Engineer: The target is an archaeal Lrp/AsnC family transcriptional regulator: MDERDWKIIELLNRNARISNIEIAKNLGISEGTVRHRIQKMLNDGVIRNFTVSLGSGALTSIILVKVRTEDSSKVLLELRRRFDEIYELSGSYDFSVRIIAQKLDQVNKAADAIRSISGVKETDTLIRLV

The starting nanobody, numbered sequentially, is: QVQLVESGGGLVQAGGSLRLSCAASGFTFSRRPMWWYRQAPGKEREWVAAISSSGRDTWYADSVKGRFTISRDNAKNTVYLQMNSLKPEDTAVYYCNVVVPINTYDFEEYWGQGTQVTVSA

Computed backbone of the complex, before any changes:
């Protein structure tokens, strides 16, 4: 990761729809170089995905996950192959998974899938209010 | 249409080596971690190894640690399993596997047809 890669990330974080041409103009490099650097960051896992930030009123859930300590790295891998937005936590839960859904039964389906992962001890489904 | 095609299986004597390949198509391979599983006759399918999307991180079942190496070539959309010091108990059909998220709450799991590995005493 160099300074140019971080500047690309900053531009994408503010507007993931910014064109490679606009990024290239900002950095004084070629559009092809921007495209290559973004692809490399995707391949290296520096950029995991592109997503949206929804306002209030959208059905958003955070599913908290508690795991057996010896299974933590395996469960994280199983979570990452199934879901896009996962955070490792320092509290009484080990991970969180953010879900955007239209209906509560879709959230329940995701929670069931998480509970079925070997090493998951419990989950707690939090629904965003308003 | 996600497709996973395993190859490289065969008959080998104990102590020998084989390299399995899994050619993948129909999804963004470089963004997905990949798994190898195996299933011996009369037994449940068991996990063997996993590799991160970048190839930087790898994980192995205890039964294969130090003998098997998983790797990937994202330019060729291929994941590999190098199997060394093979034992008769490694005899199984080997499958590659991927999970592809559909949206934030749902996903689909795909399996290849498998490749037979037979290790003779």
């Amino acid at each position: 990761m160099d300074e140019r890669d971080w500047k690309i990330i900053e531009l994408l974080n503010r507007n993931a729809r910014i064109s490679n041409i606009e990024i290239a103009k900002n950095l004084g490099i070629s559009e092809g170089t921007v495209r290559h650097r973004i692809q490399k960051m995707l391949n290296d896992g520096v950029i995991r995905n592109f997503t949206v930030s929804l306002g209030s009123g959208a059905l958003t859930s955070i599913i908290l996950v508690k795991v057996r300590t010896e299974d933590s790295s395996k469960v994280l891998l199983e979570l990452r192959r199934r879901f896009d937005e996962i955070y490792e936590l320092s509290g009484s839960y080990d991970f969180s998974v953010r879900i955007i859904a239209q209906k509560l039964d879709q959230v329940n389906k995701a929670a069931d899938a998480i509970r079925s992962i070997s090493g998951v001890k419990e989950t707690d489904t939090l629904i965003r209010l308003v | 249409q996600v497709q996973l095609v395993e190859s490289g299986g065969g008959l080998v004597q104990a102590g020998g080596s084989l390299r399995l390949s899994c050619a993948a198509s129909g999804f963004t391979f470089s963004r997905r971690p990949m798994w190898w599983y195996r299933q011996a006759p009369g037994k449940e399918r068991e996990w063997v190894a996993a590799i991160s999307s970048s190839g930087r991180d790898t994980w192995y079942a205890d039964s294969v640690k130090g003998r098997f190496t998983i790797s990937r070539d994202n330019a060729k959309n291929t994941v590999y399993l190098q199997m060394n010091s093979l034992k008769p108990e490694d005899t199984a059909v080997y499958y590659c596997n991927v999970v592809v998220p559909i949206n934030t709450y749902d996903f689909e799991e795909y399996w290849g047809q498998g490749t037979q590995v037979t290790v003779s005493a």

Analyst: All structures and binding effects here are computed estimates, untested by experiment.

Engineer: If W35Y and E109Q go into the binder, is the complex more or less stable?

Analyst: Much less stable, by prediction. Binder Trp35 in CDR1 lies against target Leu77, Glu78 and Arg81, while Glu109 in CDR3 forms a salt bridge with Arg81. A smaller ring and a lost charge may both loosen that patch. The variant has no reliable pose, so the starting design remains the reference, our best so far.

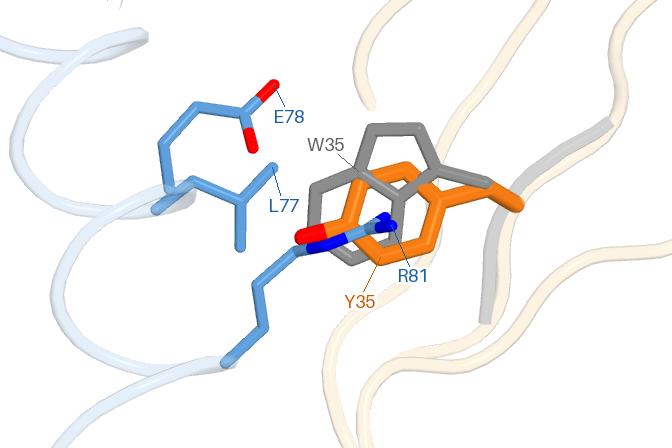
W35Y overlaid on the earlier pose near target Leu77, Glu78 and Arg81, with the old side chain gray, the new orange and target residues blue. These views use one predicted model apiece and draw its polar contacts as dashes; the text counts only contacts that most of the models share.

Engineer: Might the V99N, T104N variant bind more poorly?

Analyst: Yes, poorer binding is expected. In CDR3, Val99 rests against target Arg81 and Arg82, and Thr104 meets Ile99 and Ile100, hydrogen bonding to the latter's backbone. Polar asparagine may suit these carbon-rich contacts less well, though no dependable pose confirms it.

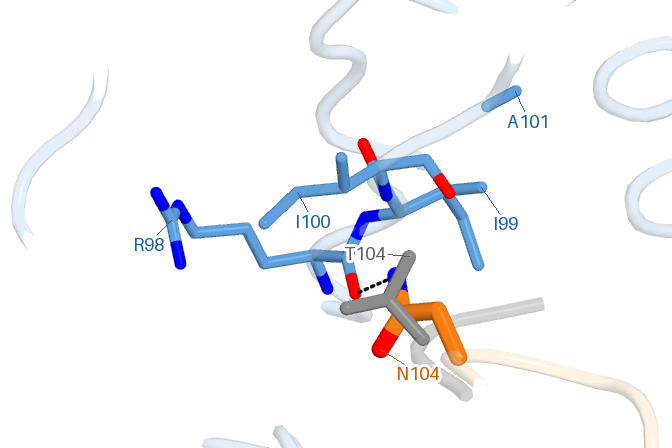
T104N beside target Ile99 and Ile100.

Engineer: Could V99P with D106A boost binding?

Analyst: No, the pair is predicted to reduce it. Alanine cannot keep binder Asp106's salt bridge to target Lys109, and proline could distort CDR3 beside Arg81 and Arg82. Placement becomes uncertain, and neither mutation can be blamed alone.

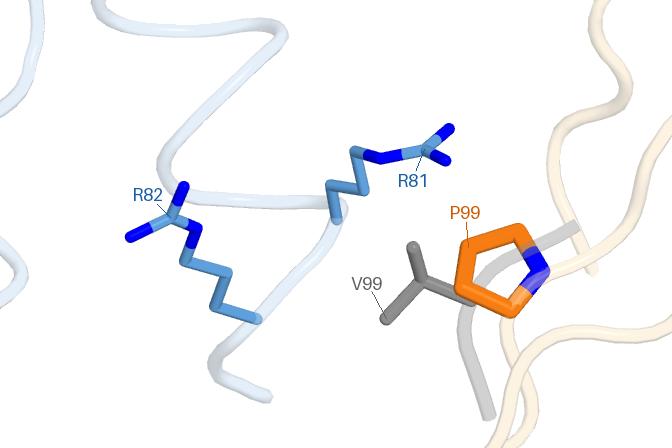
V99P beside target Arg81 and Arg82.

Engineer: Is the P33F, R56S version a better binder than the reference?

Analyst: Yes, it is predicted to be better, and becomes the reference. Binder Pro33 touches target Arg81, whereas Phe33 also reaches Arg80, plausibly because a flat ring fits against long arginine side chains. In CDR2, Ser56 contacts target Asp44, which Arg56 only grazes.

Elsewhere, binder Asp57 gains a salt bridge to Arg80, Tyr105 reaches Ala110 and Phe107 reaches Phe83. The Asp106 salt bridge and CDR3's contacts with target Ile99 are lost.

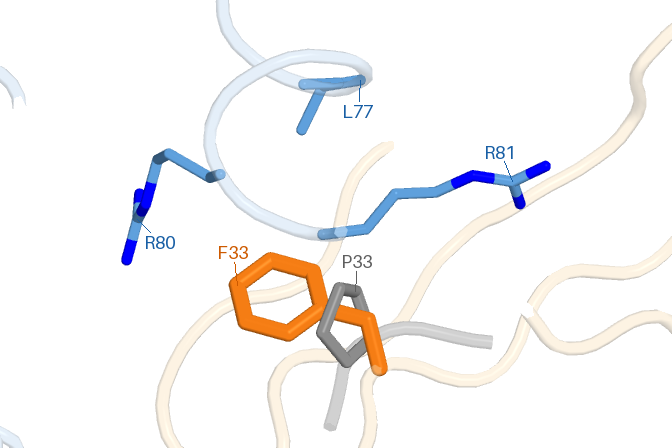
P33F beside target Leu77, Arg80 and Arg81.

Engineer: Do Y105W and F107H reduce affinity?

Analyst: Yes, predicted affinity falls sharply. Binder Tyr105 hydrogen bonds to target Gln106 and lies against Lys109 and Ala110, while Phe107 contacts Arg82, Phe83 and Ala113. Tryptophan may be too bulky and histidine too polar, but no trustworthy pose emerges.

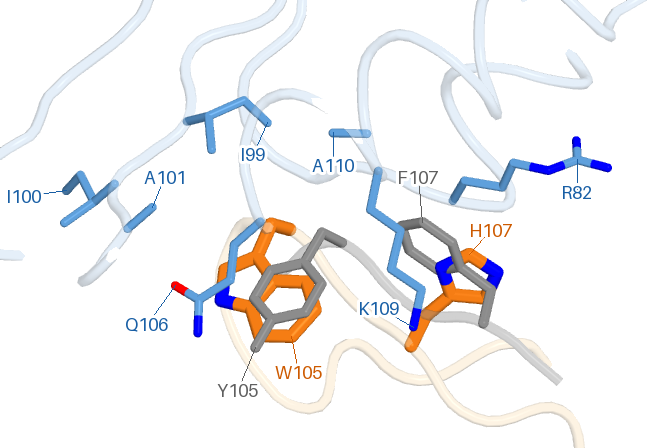
Y105W and F107H near target Arg82, Gln106, Lys109 and Ala110.

Engineer: Describe how the D57Y, F107E variant binds compared with the reference.

Analyst: Far more weakly in the prediction, with no settled position. Tyrosine gives up binder Asp57's charge pairing with target Arg80. Glutamate replaces Phe107's ring with a charge beside nonpolar Phe83 and Ala113, which nearby Arg82 may not offset.

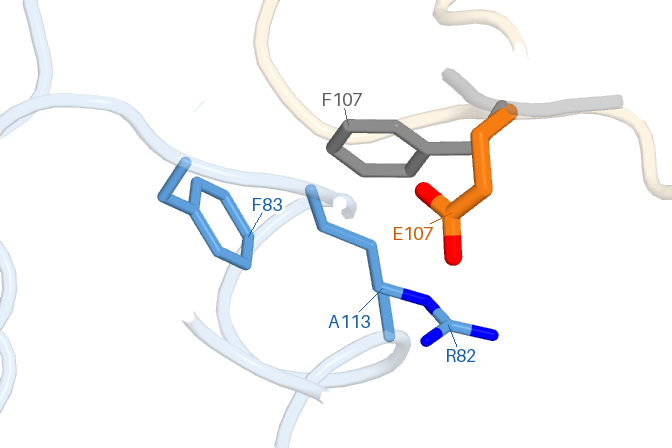
F107E overlaid on the earlier pose near target Arg82, Phe83 and Ala113.

Engineer: With S54L and E109Q, is the complex more or less stable?

Analyst: More stable in the model, and both mutations are kept. Their own contacts don't explain it. In CDR2, Ser54 skims target Leu42 and Asn43, and Leu54 finds no lasting partner. Binder residue 109 only brushes Arg81 before and after, so this reference has no salt bridge to lose there.

The gains lie elsewhere: binder Arg32 hydrogen bonds to Arg81's backbone, Thr104 meets Gln106, and Tyr105 meets Phe83.

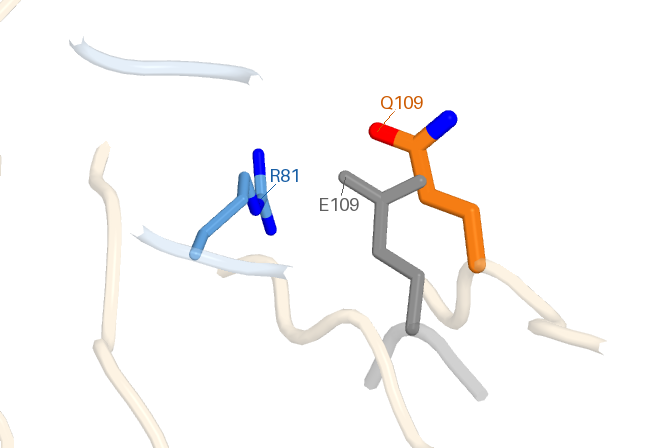
E109Q beside target Arg81.

Engineer: Might F33Q with F107D bind more poorly?

Analyst: Yes, much poorer binding is expected. The binder loses the ring against target Arg80 and Arg81 and the ring against Arg82, Phe83 and Ala113. Polar replacements probably cover these surfaces badly, and the model cannot place the variant reliably.

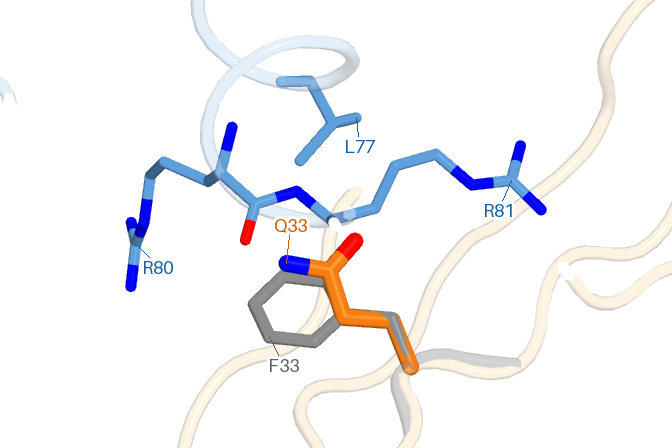
F33Q overlaid on the earlier pose near target Leu77, Arg80 and Arg81.

Engineer: Could D106N and Q109G boost binding?

Analyst: No, predicted binding drops steeply, with no convincing pose. In this reference, binder Asp106 again forms a salt bridge with target Lys109, which neutral asparagine cannot. Binder Gln109 hardly reaches Arg81, but glycine might make CDR3 too flexible.

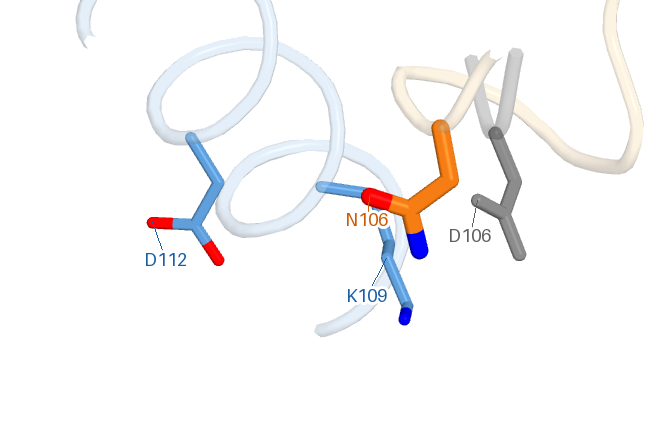
D106N overlaid on the earlier pose near target Lys109 and Asp112.

Engineer: Is the F33W, Y105D version better than the reference?

Analyst: No, it is predicted to be far poorer. Binder Tyr105 now spans target Phe83, Ile99, Ile100, Gln106, Lys109 and Ala110, hydrogen bonding to Ile100's backbone. Small, charged aspartate seems unable to fill that largely hydrophobic site. Tryptophan might crowd Arg80 and Arg81, but the pose is too uncertain to tell.

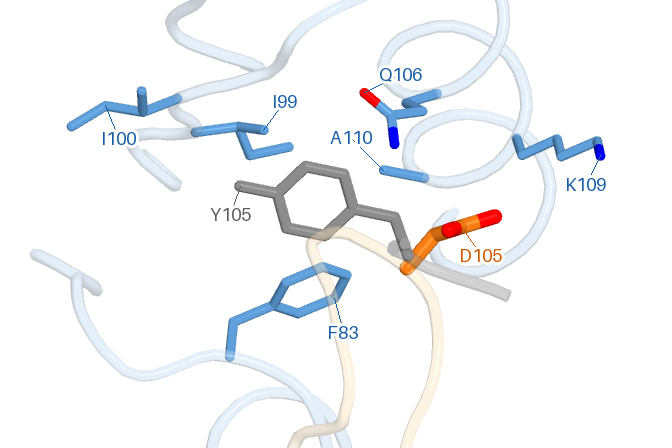
Y105D among target Phe83, Ile99, Ile100, Gln106, Lys109 and Ala110.

Engineer: Do N103R and T104P reduce affinity?

Analyst: No, they raise predicted affinity and join the reference. Binder residue 103 has no persistent target contact either way, and Pro104 leans on target Gln106 as threonine does. Proline may stiffen CDR3 in a useful shape, though this step doesn't isolate it. Binder Phe33 also gains contact with Leu77.

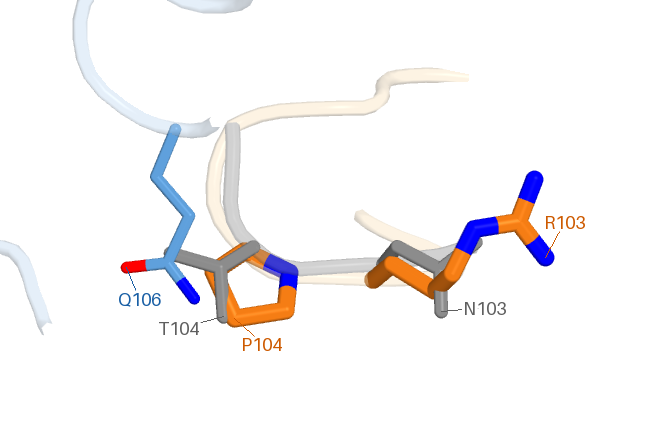
T104P and N103R near target Gln106.

Engineer: Describe how the V99F, P104T variant binds compared with the reference.

Analyst: Far more weakly, according to the model, although the contacts hardly show why. Binder Phe99 still touches target Arg81 and Arg82, Thr104 still touches Gln106, and Ala50 newly reaches Leu77. The ring may fit awkwardly, or the loop may miss proline's rigidity.

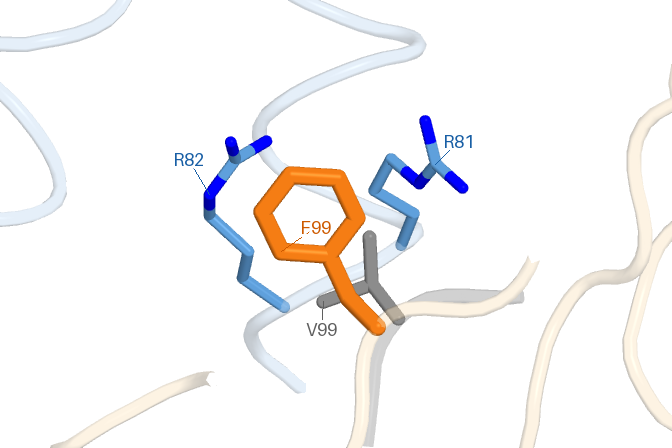
V99F beside target Arg81 and Arg82.

Engineer: With V99T and P104T, is the complex more or less stable?

Analyst: Less stable, by prediction. Binder Thr99 touches and hydrogen bonds to target Arg81 but loses Arg82. Thr104 keeps Gln106, and Ala50 again reaches Leu77. With P104T shared, the milder loss than in the previous step suggests that a valine-sized side chain suits position 99 better than a large ring.

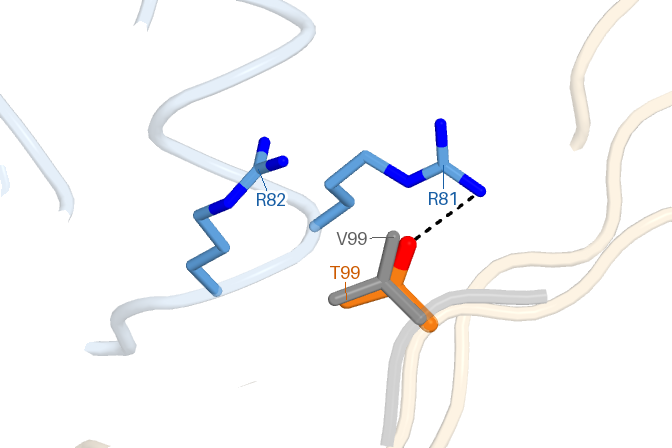
V99T beside target Arg81 and Arg82.

Engineer: Might Y105Q with F107I bind more poorly?

Analyst: Yes, far poorer binding is expected, and the binder shifts. Of the broad site around Tyr105, Gln105 keeps only target Ile99. Ile107 retains Arg82 but loses Phe83 and Ala113. Binder Phe33, Trp35 and Val99 also shed contacts. New ones, including a salt bridge from binder Arg32 to target Asp84, don't compensate. The rings probably anchor CDR3 together.

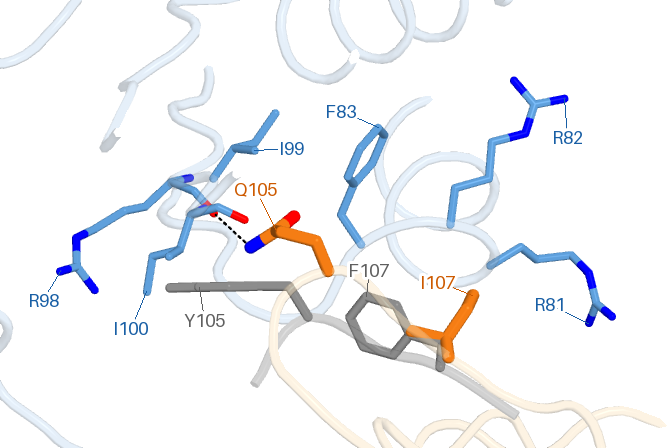
Y105Q and F107I near target Arg82, Phe83 and Ile99, with the old binder overlaid on the new pose.

Engineer: Could W59R and Y105R boost binding?

Analyst: No, they are predicted to weaken it greatly, leaving no credible pose. Binder Trp59 in CDR2 covers target Leu77 and Arg80. The new arginines replace aromatic surface with positive charge near target Arg80 and Lys109, where repulsion is plausible.

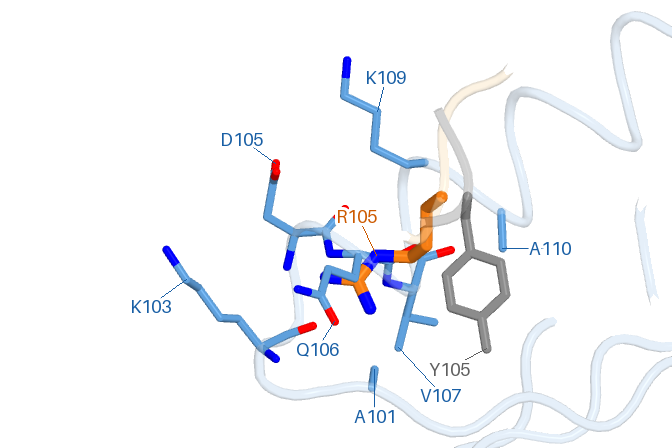
Y105R overlaid on the earlier pose near target Gln106, Lys109 and Ala110.

Engineer: Is the S56K, V98D version better than the reference?

Analyst: No, it is much poorer in the prediction. Before and after, binder residue 56 only grazes target Asn43, and residue 98 only grazes Arg81. Yet binder Phe33 loses Leu77 and Arg81. The effect looks indirect, perhaps because aspartate unsettles the base of CDR3.

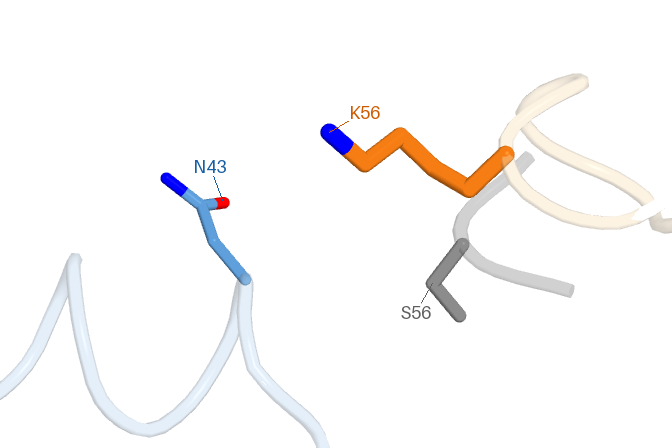
S56K beside target Asn43.

Engineer: Do F33I and F107L reduce affinity?

Analyst: Yes, predicted affinity falls heavily, and no clear pose remains. Binder Phe33 covers target Leu77, Arg80 and Arg81, and Phe107 covers Arg82, Phe83 and Ala113. Both replacements are hydrophobic, so ring size or flatness seems to matter at one or both positions.

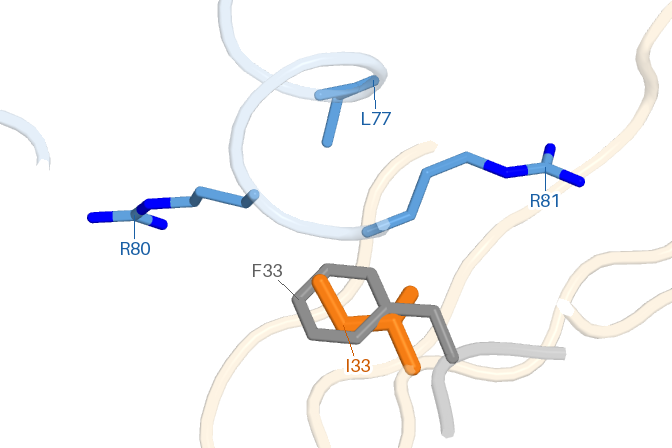
F33I beside target Leu77, Arg80 and Arg81.

Engineer: Which design is best overall?

Analyst: The one carrying P33F, S54L, R56S, N103R, T104P and E109Q. It has a confidently modelled interface and is predicted to bind far better than the start: QVQLVESGGGLVQAGGSLRLSCAASGFTFSRRFMWWYRQAPGKEREWVAAISSLGSDTWYADSVKGRFTISRDNAKNTVYLQMNSLKPEDTAVYYCNVVVPIRPYDFEQYWGQGTQVTVSA

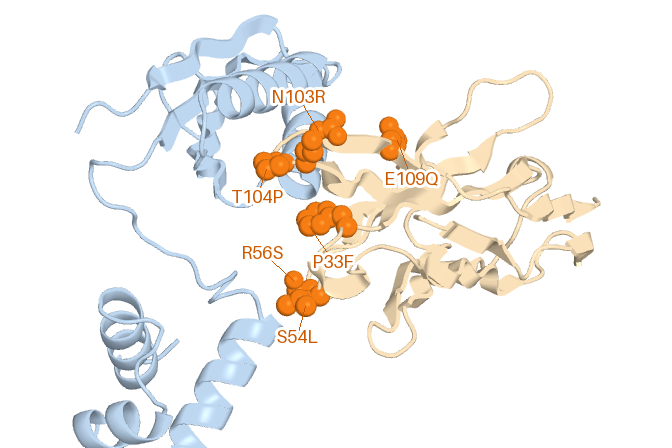
The final complex, with the target pale blue, the binder pale orange and the changed side chains as orange spheres.

Engineer: What does this target want from a binder?

Analyst: The predictions favor aromatic cover for the target helix from Lys74 to Arg82, supplied by binder Phe33, Trp35, Trp59 and framework Trp47. Binder Asp57 supplies a negative charge for Arg80, Asn97 hydrogen bonds to Arg81, and compact, nonpolar Val99 fits against Arg81 and Arg82.

Further along CDR3, they favor Pro104 beside target Gln106, Tyr105 in the site lined by Phe83, Ile99, Ile100 and Ala110, and Phe107 against Arg82, Phe83 and Ala113. Binder Asp106 looks worth keeping, although its salt bridge comes and goes.

They disfavor trading the rings for charged, polar or aliphatic side chains, enlarging residue 99, and possibly charging residue 98. Because the mutations come in pairs, each single-position preference remains an inference.